Side-chain changes in a nanobody designed against a forkhead-associated protein

The starting design was a 117-residue nanobody (VHH), modelled against the strands and adjoining loops of a forkhead-associated protein from Spirochaetales. All structures and binding effects described here were computed, and none was measured.

Target, possibly a single domain of the protein: MGYKYCSEGHIMDPSWKYCPVCLAPLAGWLLTLDKEGKAHKFYTIHEGKSFLGAGADCELRVLGQGLSRQQAYITIIDGLCNIVDMGNGDCMKVNDVETTRSSLIDGDLIQFGEAVFKIKLL

Starting design: QLQLVESGGGLVQAGGSMRLSCAASGFAAIFQMGWHRQAPGKQRELVAKINDIYTVYDDSVKGRFTISRDNTKNTVYLQMNSLKVEDTAVYYCAALALIDNRLRTYWGQGTQVTVSS

A model of the two together, with the target as the first chain:
């Protein structure tokens, strides 16, 4: 089974004409932060559920940051953003609080080990 | 040197007002600032927090307290109106900041707020 990628970098079955992730409305971005706290890379988040991790099947695929294959998932449904740690890697911290799940508001910080992310919500 | 310096606490009559200030220095990047309080025999609890876009308030202070931030001075304020005896606590400034690739909450020394009936 091979994969292809849409214009936003989402993995697609080669037989699909449209990226189902991109069909959902844009809802925000996940930004990686460098050591100085500046945004390094960004990843689009659409309404619905998005897996975060190093795995090729994650909608939010982040490499080189020490994430497990499926580290967490983010849901944005009816304007409410939540994150759930799947327990496969370093423990999740949200705004420096270790937790397995949290709601998120615009500008919240998420950390797994040395990987630090900022969420931006529409 | 990293510092959070609170000011403005003290004694006030119930129904009165008080303004707390917290100035942050030495931080490379501050993502959130806020106020927590700890009454005798209780755990420290969030009062209010602010990032670049949103403010969040504990239900017990909503409508009476206002948090604001002066980004040019890395200073956060807490305006406390209609104070109640239940608001008596040590109030701590908190900053969520990145230092040397470590995201941590930094705390001030605390300032006593006492509301007399």
């Amino acid at each position: 089974m091979g994969y292809k990628y849409c214009s936003e970098g989402h993995i697609m079955d080669p037989s699909w004409k449209y990226c189902p992730v991109c069909l959902a409305p844009l809802a925000g971005w996940l930004l990686t932060l460098d050591k100085e706290g500046k945004a390094h890379k960004f990843y689009t988040i659409h309404e619905g559920k998005s897996f975060l991790g190093a795995g090729a099947d994650c909608e939010l695929r982040v490499l080189g940051q020490g994430l497990s294959r499926q580290q967490a998932y983010i849901t944005i449904i009816d304007g409410l953003c939540n994150i759930v740690d799947m327990g496969n890697g370093d423990c999740m911290k949200v705004n420096d609080v270790e937790t397995t799940r949290s709601s998120l508001i615009d500008g919240d910080l998420i950390q797994f080990g040395e990987a630090v992310f900022k969420i931006k919500l529409l | 040197q990293l510092q959070l310096v609170e000011s403005g606490g003290g004694l006030v009559q119930a129904g009165g007002s008080m303004r707390l200030s917290c100035a942050a220095s030495g931080f490379a990047a501050i993502f959130q600032m806020g106020w927590h309080r700890q009454a005798p025999g209780k755990q420290r609890e969030l009062v209010a927090k602010i990032n670049d876009i949103y403010t969040v308030y504990d239900d017990s202070v909503k409508g009476r307290f206002t948090i604001s931030r002066d980004n040019t001075k890395n200073t956060v304020y807490l305006q406390m109106n209609s104070l109640k005896v239940e608001d008596t606590a040590v109030y701590y400034c908190a900053a969520l900041a990145l230092i040397d690739n470590r995201l941590r909450t930094y705390w001030g020394q605390g300032t006593q707020v006492t509301v007399s009936s």

Numbering is sequential along each chain. In the binder's CDR1, Phe31 rested against target Leu33, Gly37 and Leu109. In CDR2, Ile53 and Tyr54 met target Asp106, with the tyrosine also reaching target Ile105. In CDR3, Leu96 lay against target Asn95, Asp96 and Leu109, Leu98 against target Lys35, and Leu103 against target Leu109, while Thr105 hydrogen-bonded to target Asp96. Each candidate was a single change to the binder, made in and compared with the best design so far.

1. Thr105Ile was predicted to be deleterious. The threonine had hydrogen-bonded to target Asp96 through both backbone and side chain. Isoleucine kept the branched shape but lacked the hydroxyl, which may explain why this candidate could not be placed reliably on the target.

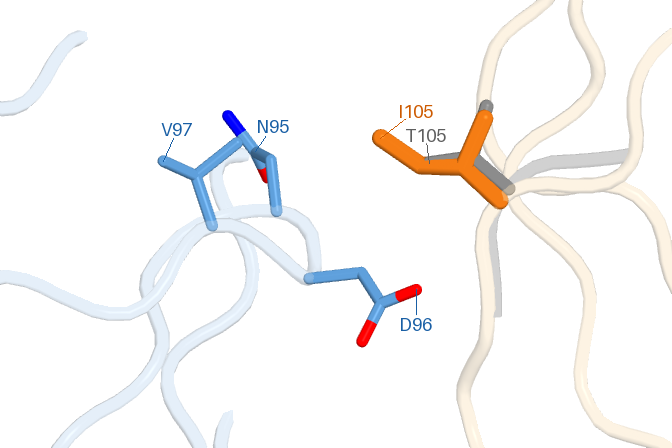
Thr105Ile near target Asn95, Asp96 and Val97, with the old side chain gray, the new one orange and target residues blue. In every panel, a dashed line is a polar contact in that particular model; the text follows the consensus of the predictions, so the two can differ.

2. Tyr54Phe was predicted to be neutral and was not kept. Tyrosine had contacted target Ile105 and Asp106, whereas phenylalanine retained only Asp106. The hydroxyl therefore appeared to contribute little.

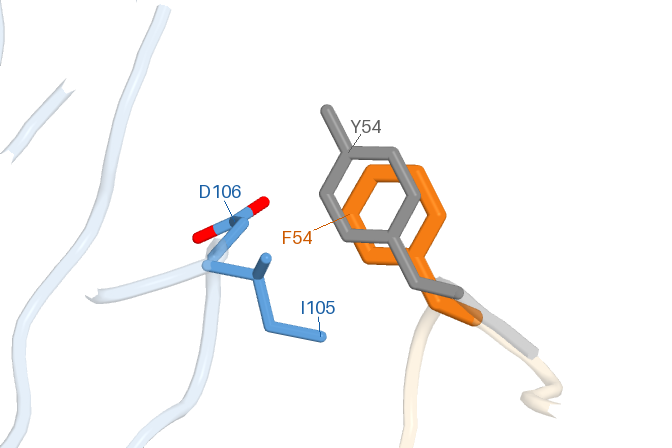
Tyr54Phe beside target Ile105 and Asp106.

3. Arg104Lys was expected to leave affinity about the same, and arginine stayed. Both side chains only grazed target Asp96, and both offered a positive charge near its carboxylate.

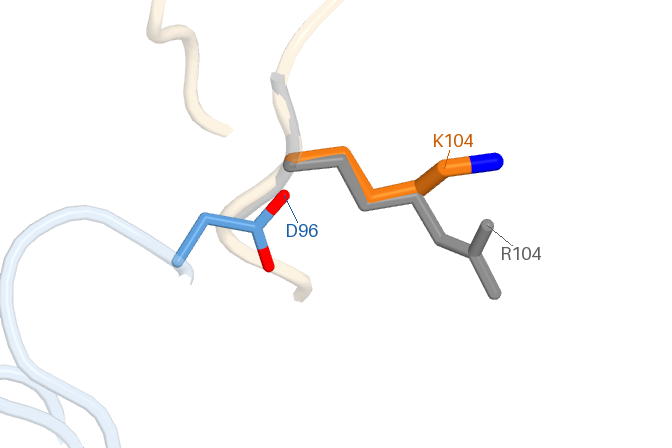
Arg104Lys with target Asp96.

4. Gln32Ser was expected to reduce affinity. Glutamine had made only marginal contact with target Asn95 and Asp108, yet with serine the binding mode became uncertain. Such light contacts did not readily explain the loss.

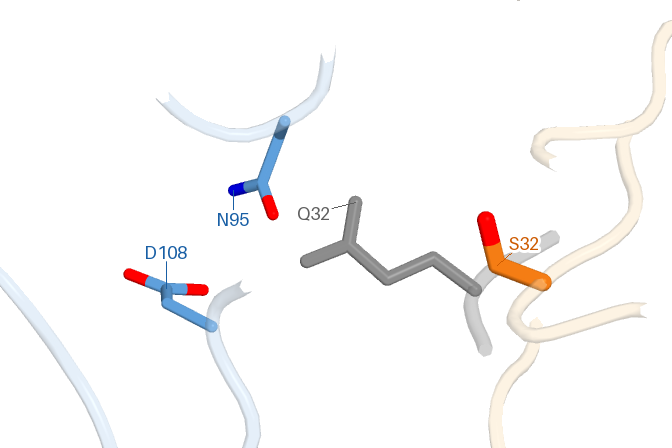
Gln32Ser near target Asn95 and Asp108.

5. For Asn101Arg, the predicted effect was neutral, and the change was set aside. Asparagine had brushed target Lys35 and Glu114. Arginine lay more fully against that lysine but brought like charges together, so repulsion may have cancelled the added contact.

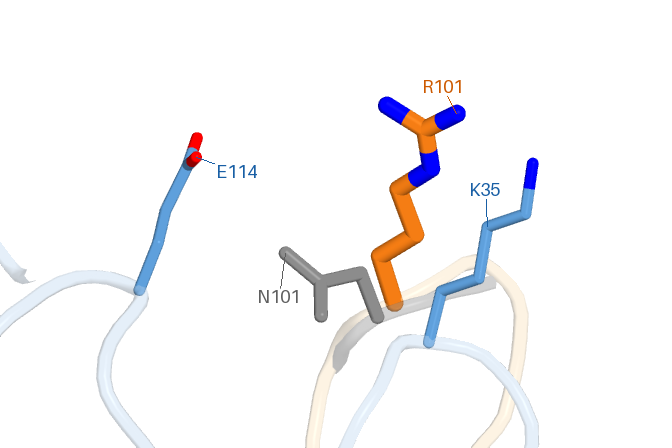
Asn101Arg with target Lys35 and Glu114.

6. Thr105Pro was predicted to be deleterious. Proline has neither a hydroxyl nor a backbone NH, so it presumably could not reproduce threonine's hydrogen bonds to target Asp96. No dependable model of the complex emerged.

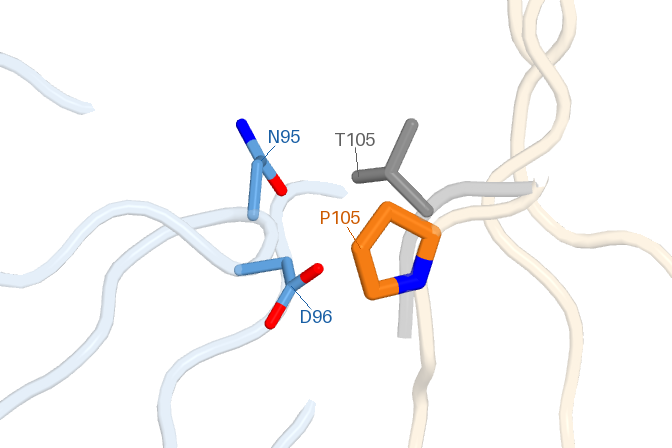
Thr105Pro laid onto the earlier design's pose, near target Asn95 and Asp96.

7. With Thr105Arg, affinity was expected to fall. Although arginine could in principle pair with target Asp96, the binder's position became doubtful. Opposite charge seemed a poor substitute for threonine's short-range hydrogen bonding.

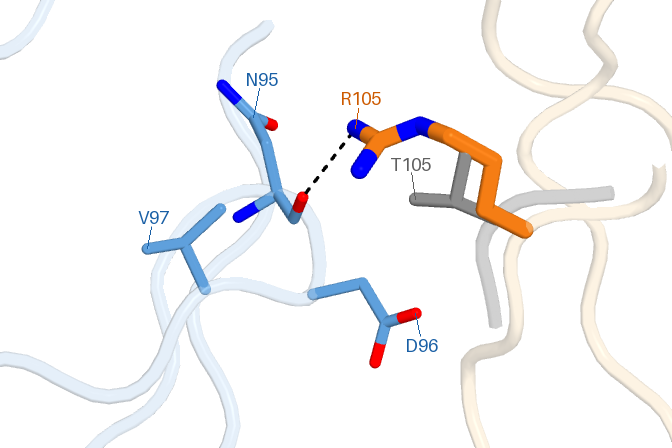
Thr105Arg beside target Asn95, Asp96 and Val97.

8. Phe31Ile was expected to reduce affinity. The ring had covered a nonpolar patch formed by target Leu33, Gly37 and Leu109. The smaller, branched isoleucine probably could not span it, though the resulting model was too uncertain to show this.

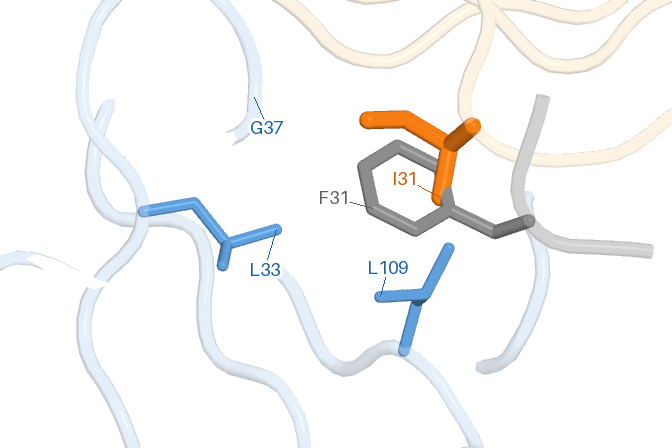
Phe31Ile with target Leu33, Gly37 and Leu109.

9. The prediction for Thr105Gly was deleterious. Glycine removed the hydroxyl that had bonded to target Asp96 and may also have loosened the backbone. The candidate had no well-defined placement.

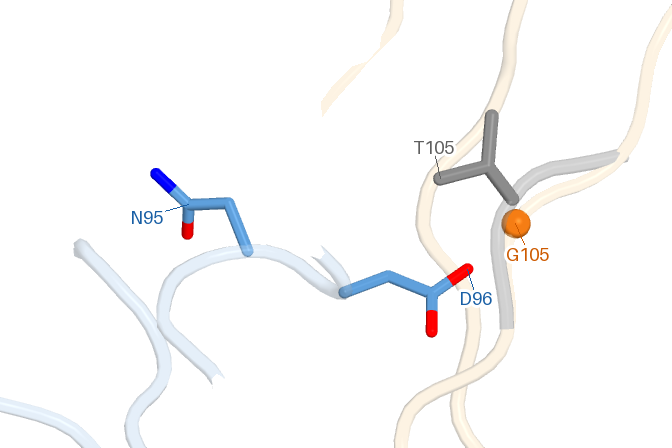
Thr105Gly overlaid on the earlier design's pose, beside target Asn95 and Asp96.

10. Leu98Lys was predicted to be deleterious, leaving the starting design as the best design so far. Leucine had leaned on target Lys35, where another positive charge would plausibly be repelled. The new contacts could not be assigned with confidence.

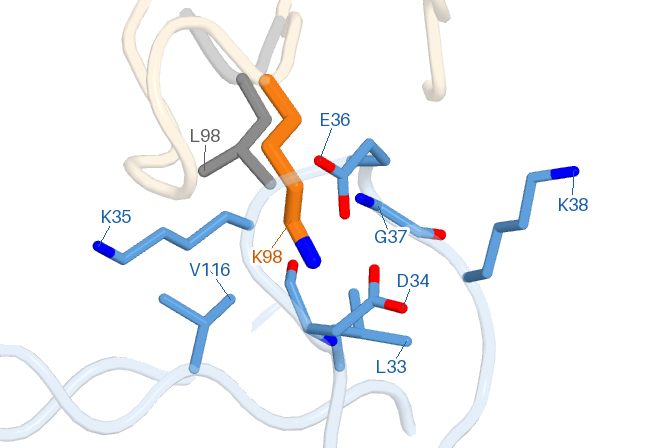
Leu98Lys laid onto the earlier design's pose, with target Leu33 through Lys38 and Val116.

11. Lys49Arg was expected to enhance affinity and was carried forward. Lysine at this CDR2 position had only skimmed target Asn95, whereas arginine formed a salt bridge with target Asp108. Because the charge was unchanged, the gain probably came from the reach and hydrogen-bonding geometry of the guanidinium group.

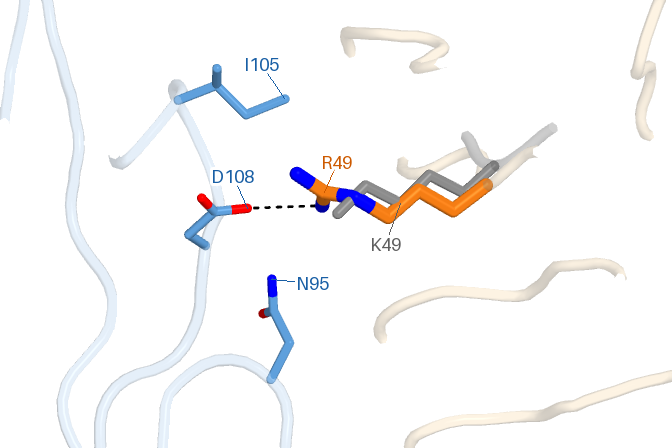
Lys49Arg among target Asn95, Ile105 and Asp108.

12. Asn51His was predicted to be deleterious. In the best design so far, asparagine hydrogen-bonded to the backbone of target Asp106. Histidine instead sat against target Gly107, and binder Ile53 lost its contact with target Asp106, suggesting that the bulkier ring had unsettled this part of CDR2.

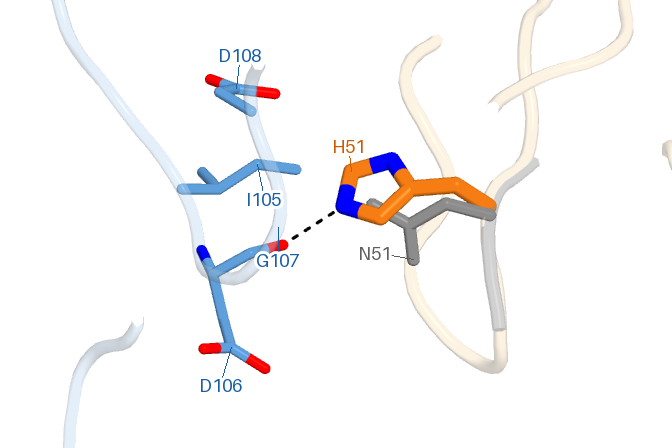
Asn51His alongside target Ile105, Asp106, Gly107 and Asp108.

13. Leu96Arg was expected to reduce affinity greatly. Leucine had nestled against target Asn95 and Leu109, and with arginine no reliable binding mode was found. A long, charged side chain was probably hard to accommodate against the target's nonpolar leucine.

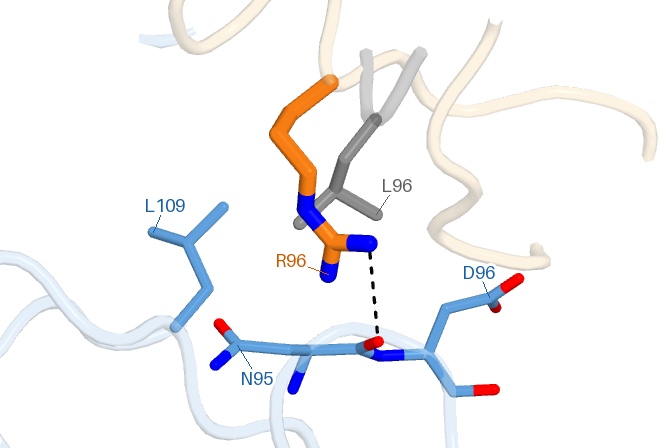
Leu96Arg near target Asn95, Asp96 and Leu109.

14. Leu98Ile was predicted to be beneficial and joined Arg49 in the best design so far. Leucine's glancing contacts with target Asp34, Lys35, Gly37 and Val116 gave way to firmer contact with target Gly37, although binder Thr105 lost some packing against target Asp96. Branching nearer the backbone may have suited the surface left open by the glycine.

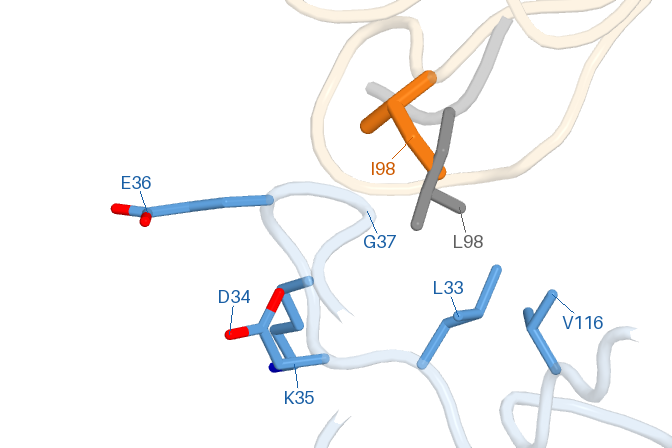
Leu98Ile with target Leu33 through Gly37 and Val116.

15. Reduced affinity was expected from Arg104Asp. Arginine had scarcely contacted target Asp96, but aspartate placed a negative charge close to it. Given that lysine had been tolerated here, repulsion was the likely cause.

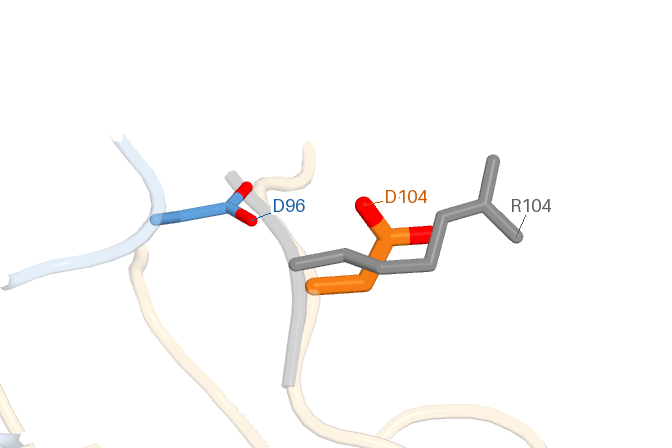
Arg104Asp beside target Asp96.

16. Arg49Thr was predicted to be strongly deleterious, so arginine remained. The short, uncharged threonine could not replace the salt bridge to target Asp108, and the binder's placement became unreliable. Together with the lysine comparison, this suggested that the position needed both charge and reach.

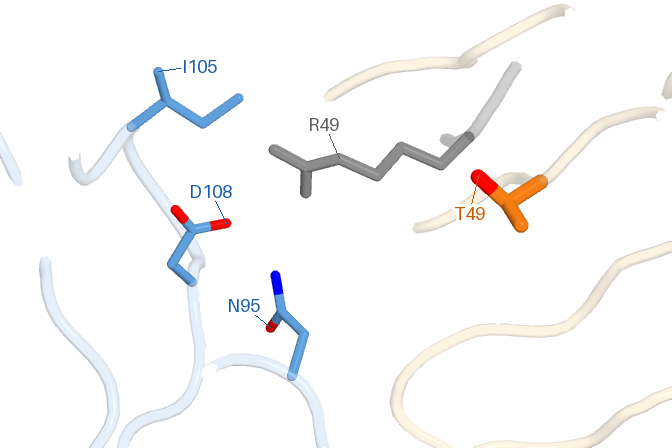
Arg49Thr near target Asn95, Ile105 and Asp108.

17. Tyr54Val was expected to enhance affinity and was kept. Tyrosine had lain across target Ile105 and Asp106, while valine met only the isoleucine. However, binder Ile53 gained contact with target Lys120, and binder Val56 with target Ile105. Since phenylalanine had been neutral, removing the ring's bulk may have let CDR2 settle closer.

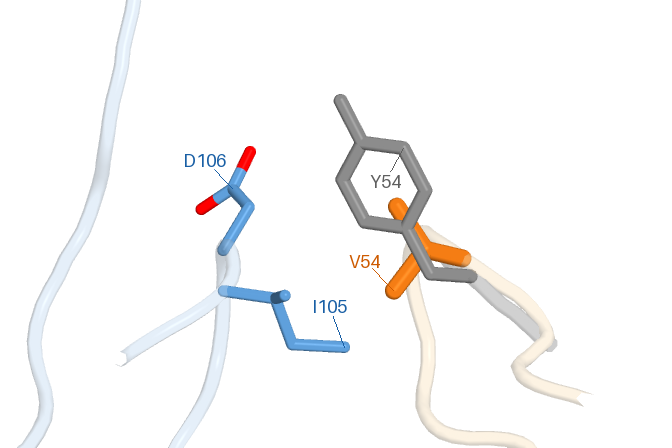
Tyr54Val with target Ile105 and Asp106.

The best design overall combined Lys49Arg, Leu98Ile and Tyr54Val. It was predicted to bind far better than the starting design, and its interface was modelled with confidence.

Final design: QLQLVESGGGLVQAGGSMRLSCAASGFAAIFQMGWHRQAPGKQRELVARINDIVTVYDDSVKGRFTISRDNTKNTVYLQMNSLKVEDTAVYYCAALAIIDNRLRTYWGQGTQVTVSS

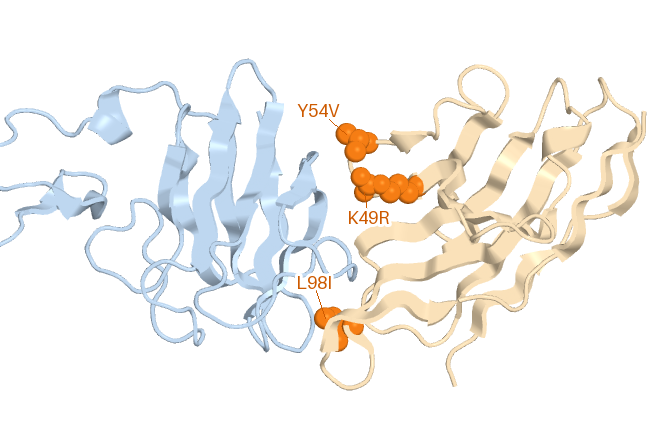
The whole final complex, with the target pale blue, the binder pale orange and the side chains that differ from the start as orange spheres.

Taken together, the predictions favored a binder that covered the target's nonpolar strand surface and engaged the aspartates around it. Binder Phe31, Leu96 and Leu103 converged on target Leu109, with an aromatic ring preferred to isoleucine at position 31 and leucine strongly preferred to arginine at 96. The favored polar anchors were binder Arg49 for target Asp108, binder Asn51 for the backbone of target Asp106, and binder Thr105 for target Asp96. Compact, branched hydrophobic residues suited binder position 54, against target Ile105, and position 98, against target Gly37.

The predictions argued against placing like charges together, as with lysine at binder position 98 or aspartate at 104, although arginine at 101 was tolerated. They also disfavored shortening binder Arg49 or Gln32, enlarging Asn51 to histidine, and every replacement tried for Thr105, whose small, hydroxyl-bearing side chain appeared well matched to the aspartate it faced.